Nanobody mutations at the surface of a DUF1878 family protein

The target is a DUF1878 family protein from Bacillaceae. The site considered here spans helices and neighbouring loops, where tyrosines and aliphatic side chains lie among lysines and glutamates.

Target sequence: MEAIHKRLDKIEFHMRLLAKMKEEGEYPFYRMVIEQGLTEEELIEVYKLCAEVNKKMHEQVEEGLLSRSSLLTHFVGMLNIKLDPLSTIRAIQAQEKLYQELMETLLKVSPYR

Starting nanobody (VHH) sequence: EVQLVESGGGLVQPGGSLTLSCAASGFTVDDASMAWYRQAPGKKRELVAFIHAIGVIEYMDSVKGRFTISRDNAKNSVYLQMNSLRAEDTAVYYCAADVPSRKGLSWGQGTLVTVSS

This is the structural model for those sequences.
Amino acid sequence: MEAIHKRLDKIEFHMRLLAKMKEEGEYPFYRMVIEQGLTEEELIEVYKLCAEVNKKMHEQVEEGLLSRSSLLTHFVGMLNIKLDPLSTIRAIQAQEKLYQELMETLLKVSPYR
Amino acid sequence: EVQLVESGGGLVQPGGSLTLSCAASGFTVDDASMAWYRQAPGKKRELVAFIHAIGVIEYMDSVKGRFTISRDNAKNSVYLQMNSLRAEDTAVYYCAADVPSRKGLSWGQGTLVTVSS
């Protein structure tokens, strides 16, 4: 019973995400957020991480010093522990066109098993 | 059909202000992530600001505090309020949308902003 207001806040947030998934598009990342029980603040922090790593990627490209492994290390090291890194990269790539280039860059790190 | 039409560009002195508008059709701006990009002569197009479909707003560091992105769902439009303009802000500014039903980003035609004495 403890933290009932936090559970209700999370449910309301997940309902808002479901309402945005009203079109016949693919929403694999929103589905992952709901299934893994991320709060709104946790999702915001994931998007902030994407923005930060994306900025770092573009700075590296301008300098001619692109290091895909350093970008991946940054992303994985800061990613919310509820989220599996590879599944999250694939889900964001499929859903967030603003981050498609970033996610493609992260997926090109080879090998990364 | 998705269309984005930018307006509001022009010539302005350093320290001045401009408001860019992006009128959207073929989708509801509240359902999409909306972005402003810019491209200066000889430079790559760069992300300036965006507002996610869930309402998260991000800015590039050099414009943070000077630029404000917003949307008006009633007018189905996105705005970029640009204050304290500098010569380095001179560029063609593009509106972009991440529309869930589309494969790639949707782009407008661009509007030129020139900051010069």

All structures and outcomes described here are computed, and none comes from an experiment. Residues are numbered sequentially along each chain, without an antibody numbering scheme.

In the starting model, the binder's first recognition loop, CDR1, meets target Lys20 and Lys22. CDR2 lies against target Tyr30, Leu43, Ile44 and Tyr47, and CDR3 follows the target loop around Lys97. Every mutation is in the binder, and each mutant is built on and compared with the incumbent, the best design so far.

What does H52M/A53V do in CDR2, where binder His52 rests on target Tyr47 and binder Ala53 makes a backbone hydrogen bond to target Lys20? The pair is predicted to diminish binding, so the starting design remains the incumbent. Met52 reaches target Tyr47, Glu96 and Tyr99, while Val53 loses the hydrogen bond and only grazes target Tyr30. Touching more residues need not mean a better fit, though neither mutation can be blamed alone.

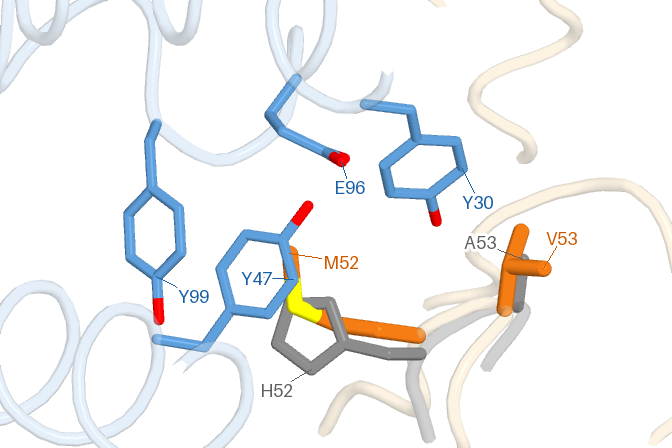
H52M/A53V near target Tyr30, Tyr47, Glu96 and Tyr99, with old side chains gray, new ones orange and target residues blue. Dashes in these pictures mark polar contacts in a single prediction; a bond that most other predictions lack is treated as absent in the text.

How does E58N/R102K fare, given that binder Glu58 lies against target Ala51 and binder Arg102 hydrogen-bonds through its backbone to target Lys97? Predicted binding is essentially unchanged, and the incumbent stays. Asn58 and Lys102 preserve both contacts, probably because neither light packing nor a backbone bond demands a particular side chain.

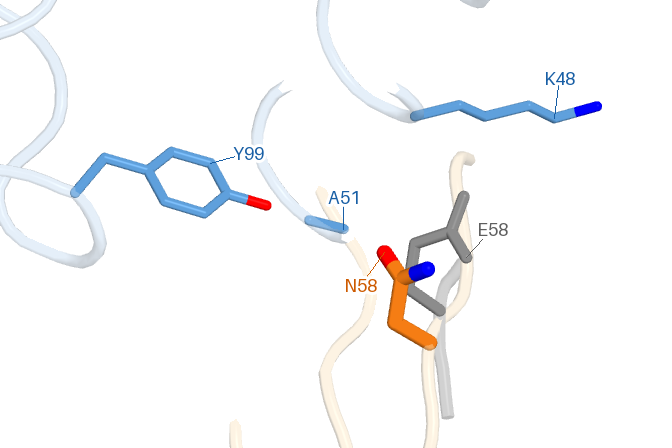
E58N beside target Lys48, Ala51 and Tyr99.

Binder Phe50 sits against target Leu98 and Tyr99, so what follows when F50L removes its ring? The mutation is predicted to be tolerated, but brings no gain and is not kept. Leu50 holds target Leu98 and lets go of Tyr99, while binder Asp98 also comes against that leucine. A smaller hydrophobic side chain seems sufficient here.

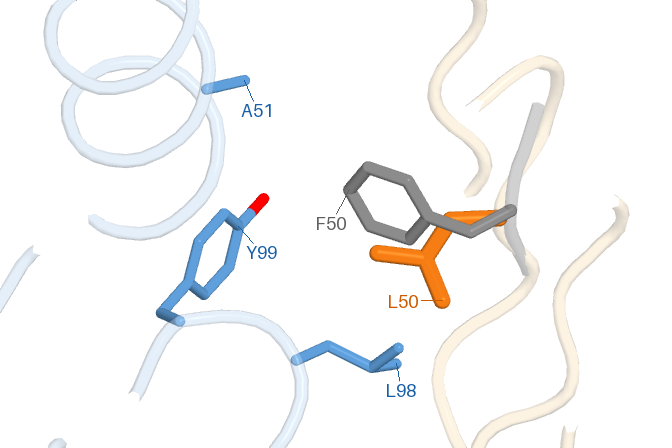
F50L with target Ala51, Leu98 and Tyr99.

What comes of H52Y/G104E, which replaces the histidine on target Tyr47 and a CDR3 glycine that skims target Lys97? Predicted binding is improved, and this mutant becomes the incumbent. Tyr52 fits against target Tyr47, Glu96 and Tyr99 and hydrogen-bonds to Tyr99, although binder Ala53 loses its backbone bond to target Lys20. Glu104 remains marginal to the interface. The tyrosine's ring and hydroxyl offer a plausible explanation, but the two mutations are not tested apart.

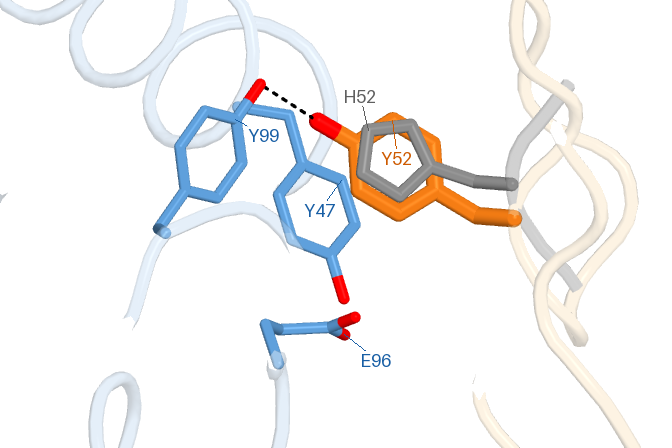
H52Y among target Tyr47, Glu96 and Tyr99.

What happens when Y52L/D98E replaces that tyrosine and lengthens binder Asp98, which lies near target Glu96 and grips target Lys97 through packing, a salt bridge and a hydrogen bond to its backbone? The pair is predicted to be severely damaging and is dropped. The binder cannot be placed reliably, so new contacts are unknown. Leucine lacks the ring and hydroxyl, and glutamate may carry its charge too far out.

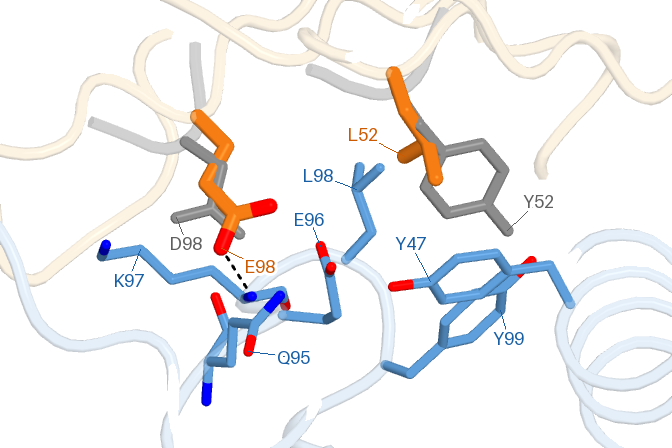
Y52L/D98E with target Tyr47 and the stretch from Gln95 to Tyr99.

Binder Asp30 makes a salt bridge and a backbone hydrogen bond with target Lys20; what if D30S/Y52P changes it along with the tyrosine on target Tyr47 and Tyr99? Predicted binding is sharply reduced, and no dependable arrangement of the complex emerges. Serine gives up the charge, while proline removes the aromatic ring and may distort CDR2. The incumbent stands.

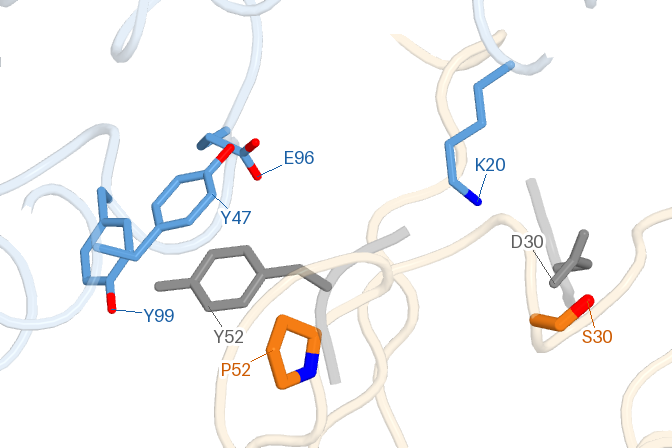
D30S/Y52P near target Lys20, Tyr47, Glu96 and Tyr99.

How does the complex respond to I54Y/L105Q, when binder Ile54 nestles against target Tyr30, Leu43 and Tyr47, and binder Leu105 against target Lys97 and Leu98? These mutations are predicted to destabilize it greatly and are set aside. With the binder's position uncertain, only chemistry suggests why: tyrosine may crowd the helices, and glutamine puts a polar group where nonpolar surfaces meet.

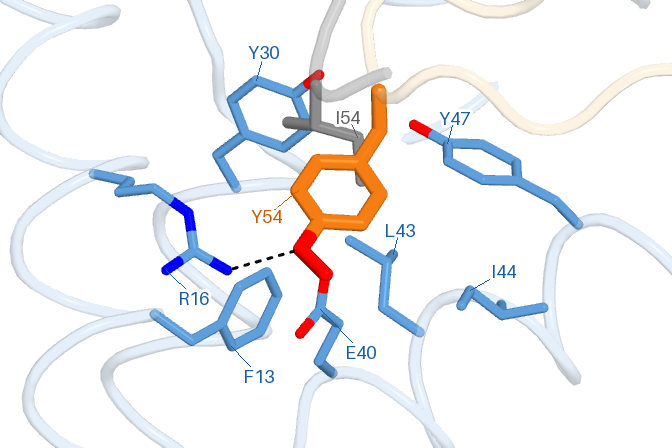
I54Y amid target residues including Tyr30, Leu43, Ile44 and Tyr47.

What is the effect of A53Y/E58D, with binder Ala53 now resting on target Lys20 and binder Glu58 just brushing target Lys48? It is predicted to be harmful, and the incumbent is retained. Yet Tyr53 contacts target Lys20, Tyr27 and Tyr30 and hydrogen-bonds with Lys20, and binder Leu47 meets target Leu98. Asp58 stays peripheral. These contacts do not explain the loss.

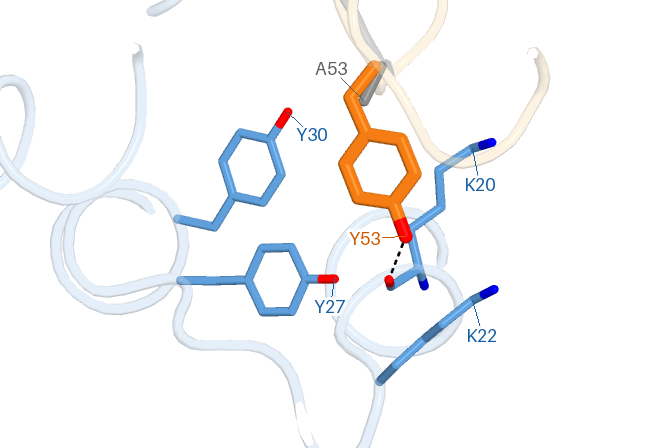
A53Y with target Lys20, Lys22, Tyr27 and Tyr30.

Where does Y52H/D98K lead, returning histidine to the spot beside target Tyr47 and Tyr99 and reversing the charge paired with target Lys97? It is predicted to diminish binding greatly and is discarded, with no trustworthy placement to inspect. Binder Lys98 would probably repel target Lys97, and the histidine undoes part of the earlier favorable pair.

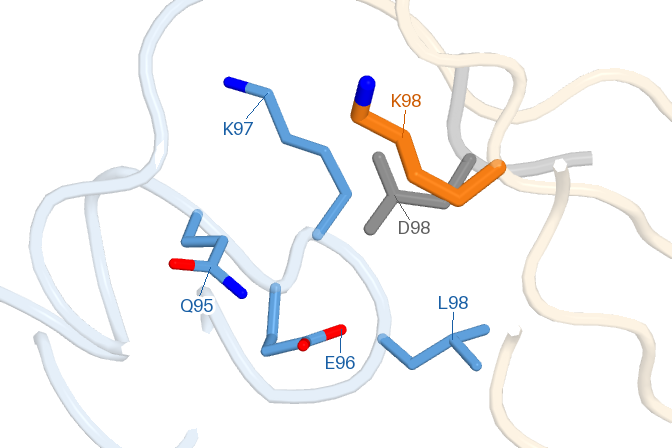
D98K beside target Gln95, Glu96, Lys97 and Leu98.

What does D31A/S33M do in CDR1, where binder Asp31 has a salt bridge to target Lys22 and a backbone hydrogen bond to target Tyr27, and binder Ser33 hardly reaches target Glu96? Predicted binding is much reduced, leaving the incumbent in place. The model settles on no convincing complex. Alanine cannot form the salt bridge and methionine may not fit, so either could be responsible.

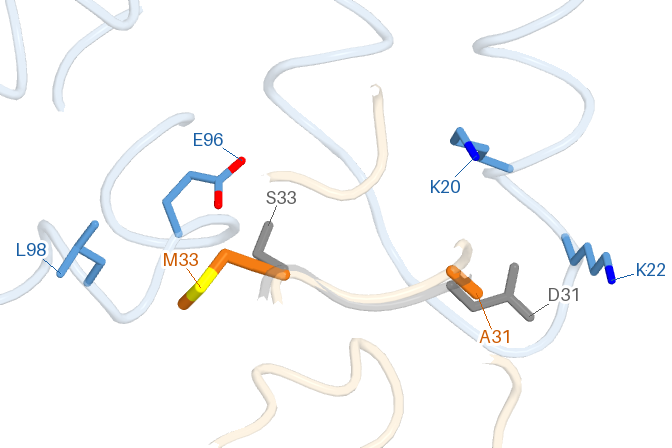
D31A/S33M near target Lys20, Lys22, Glu96 and Leu98.

What about Y52K alone, exchanging the ring that lies against target Tyr47, Glu96 and Tyr99 for a flexible, positive side chain? This is predicted to be highly damaging and is not kept. Although no reliable contacts can be read, the single mutation shows that binder position 52 matters in its own right. Any attraction to target Glu96 apparently cannot replace the tyrosine's packing and hydrogen bond.

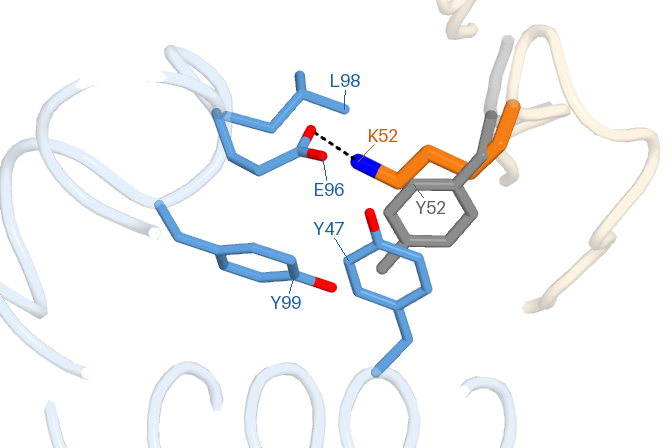
Y52K with target Tyr47, Glu96, Leu98 and Tyr99.

How does D30Y/Y52W turn out, with aromatics replacing both the aspartate paired with target Lys20 and the tyrosine bonded to target Tyr99? It is predicted to destabilize the complex severely, and the incumbent holds. The binding geometry is again unresolved. Tryptophan may be the wrong shape for this spot, but the missing negative charge at binder position 30 could also contribute.

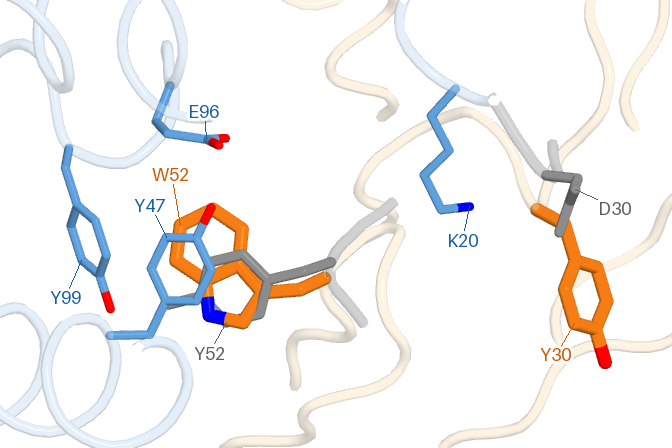
D30Y/Y52W near target Lys20, Tyr47, Glu96 and Tyr99.

What does A53V do by itself, enlarging the binder alanine that rests on target Lys20? It is predicted to boost binding greatly and joins H52Y/G104E in a new incumbent. Val53 contacts target Lys20, Tyr27 and Tyr30, probably filling a small hydrophobic hollow, and binder Leu47 takes over from binder Tyr37 and Leu105 against target Leu98. Alongside Met52, the same valine scarcely reaches the target, which suggests that its value depends on its neighbour.

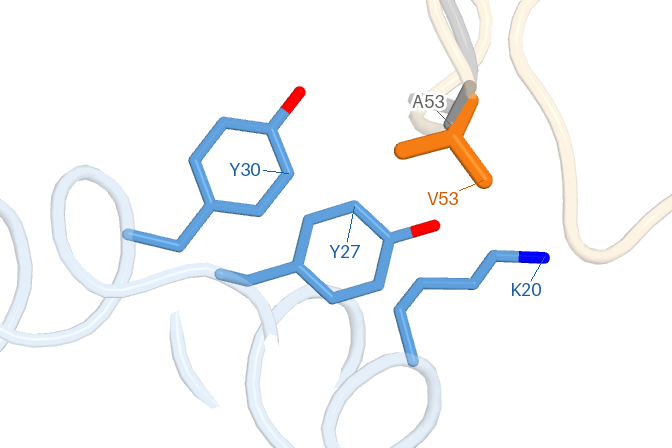
A53V beside target Lys20, Tyr27 and Tyr30.

What results from Y52F/I54L, which removes the hydroxyl from the tyrosine bonded to target Tyr99 and reshapes the isoleucine now touching target Leu17, Tyr30 and Leu43? Conservative as it looks, the pair is predicted to be very harmful and is dropped. Phe52 keeps target Tyr47 and Tyr99 but loses the hydrogen bond and the Glu96 contact, while Leu54 retains only target Leu17. Both the hydroxyl and the isoleucine's branching may matter.

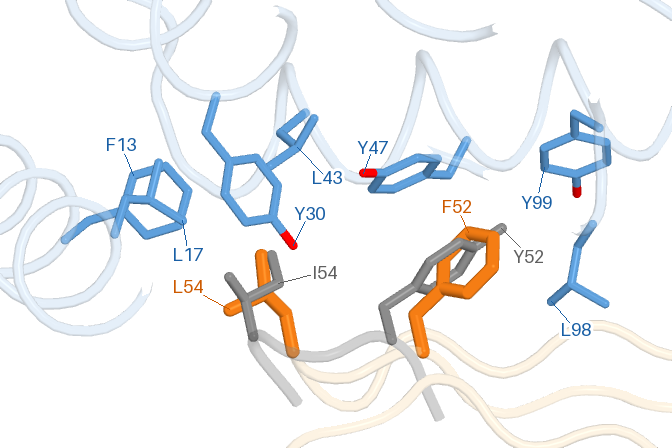
Y52F/I54L among target residues including Leu17, Tyr30, Leu43, Tyr47 and Tyr99.

Binder Arg102 hydrogen-bonds through its backbone to target Lys97, so how does R102Y compare? It is predicted to be harmless, without displacing the incumbent. Tyr102 keeps that bond, though binder Asp31 loses its backbone bond to target Tyr27. As with lysine earlier, the main chain appears to do the work at this position.

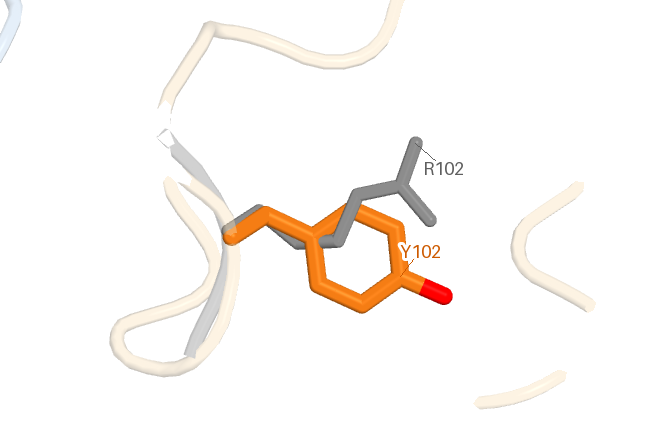
R102Y, with no target residue near enough to be drawn.

What happens with D31L/Y52F, altering the aspartate that engages target Lys22 and Tyr27 and the tyrosine bonded to target Tyr99? Predicted binding is greatly reduced, so neither mutation is kept. Leu31 merely leans on target Lys20, and binder Asp30 loses its salt bridge to that lysine. Phe52 keeps the tyrosine's packing partners without the hydrogen bond. Lost polar interactions at both sites are the likely cost.

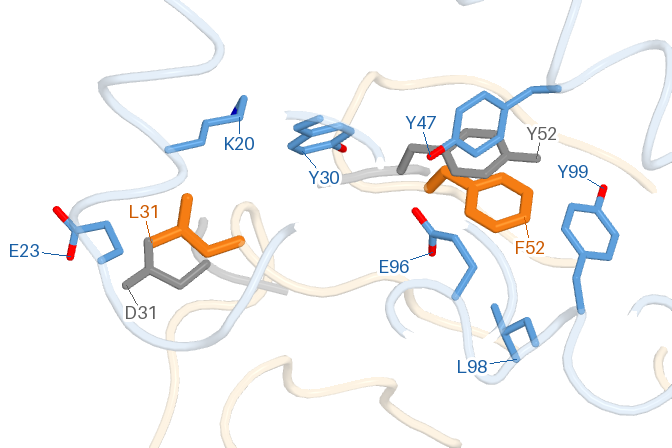
D31L/Y52F with target residues including Lys20, Tyr47, Glu96 and Tyr99.

How does Y52L/K103Q fare, changing the ring against target Tyr47, Glu96 and Tyr99 and a binder lysine that only skirts target Lys97 and Gln100? The mutations are predicted to diminish binding steeply, and the incumbent remains. Leu52 reaches only target Tyr47, Gln103 stays at the margin, and binder Asp31 and Val53 lose their interactions with target Tyr27. The thinner contact at position 52 seems the likelier cause, though it is not isolated here.

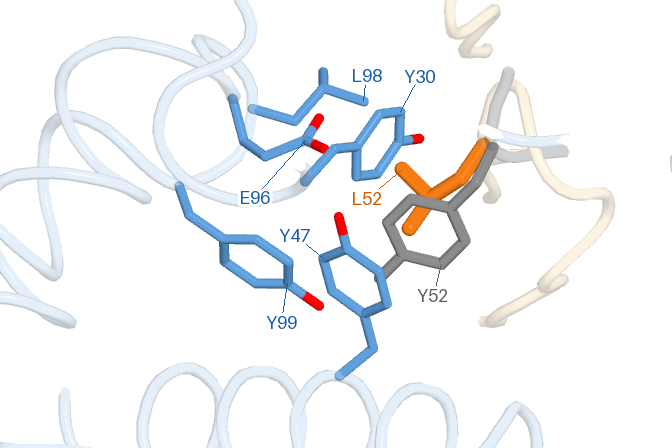
Y52L near target Tyr30, Tyr47, Glu96, Leu98 and Tyr99.

Binder Asp98 pairs with target Lys97 but also sits near the like charge of target Glu96, so what does the uncharged replacement D98W bring? It is predicted to be strongly damaging and is rejected. Trp98 still lies against target Lys97 and hydrogen-bonds to the backbone of target Gln95, but the salt bridge and hydrogen bond to Lys97 are gone. Those interactions probably outweigh any repulsion from Glu96, and tryptophan's bulk may add to the cost.

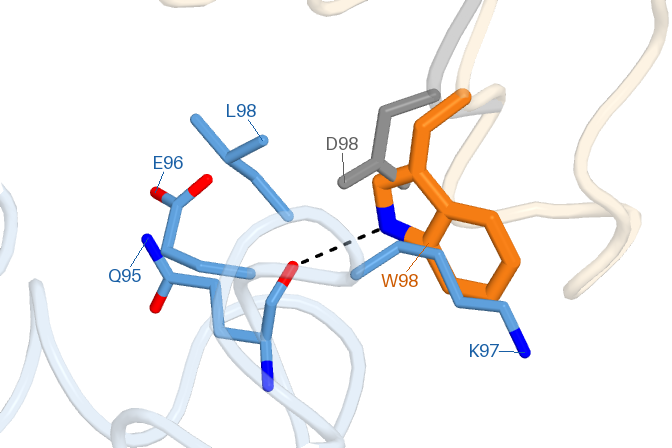
D98W beside target Gln95, Glu96, Lys97 and Leu98.

What follows from V56I/L105F, enlarging binder Val56 on target Ile44 and binder Leu105 on target Lys97? The pair is predicted to be advantageous, and the mutant becomes the incumbent. Ile56 spans target Leu43, Ile44 and Tyr47, while binder Ile54 gives up Leu43. Phe105 covers target Lys97 and Leu98. Both plausibly bury more nonpolar surface, and their contributions cannot be separated.

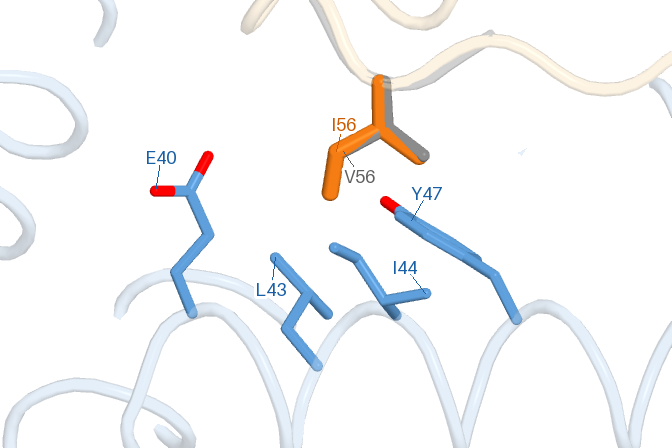
V56I with target Glu40, Leu43, Ile44 and Tyr47.

The best design overall carries H52Y/A53V/V56I/G104E/L105F, and its predicted binding is greatly improved over the start, with a confidently modelled interface.

Final sequence: EVQLVESGGGLVQPGGSLTLSCAASGFTVDDASMAWYRQAPGKKRELVAFIYVIGIIEYMDSVKGRFTISRDNAKNSVYLQMNSLRAEDTAVYYCAADVPSRKEFSWGQGTLVTVSS

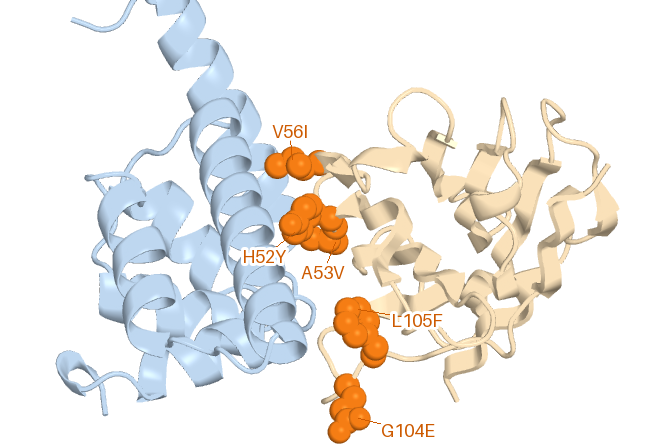
The whole final complex, with the target pale blue, the binder pale orange and side chains that differ from the start shown as orange spheres.

The predictions favor a closely fitted CDR2. Binder position 52 does best with tyrosine, which lies against target Tyr47 and Glu96 and hydrogen-bonds to target Tyr99; every mutant that replaces it has much weaker predicted binding. Beside it, valine at 53 gives the clearest single gain, against target Lys20, Tyr27 and Tyr30. Isoleucines at binder positions 54 and 56 cover the helices, and phenylalanine at 105 covers target Lys97 and Leu98, although the evidence for these comes from paired mutations.

Around this core, the predictions favor short acidic side chains facing the target's lysines: binder Asp98 for target Lys97 and, less directly tested, binder Asp30 and Asp31 for target Lys20 and Lys22. There is more freedom at binder position 102, which contacts through its backbone, while leucine at 50 and asparagine at 58 appear tolerated in the starting design. The changes to avoid are replacing Tyr52, removing or reversing those negative charges and, more tentatively, putting large rings at 53 or 54 or a polar side chain at 105.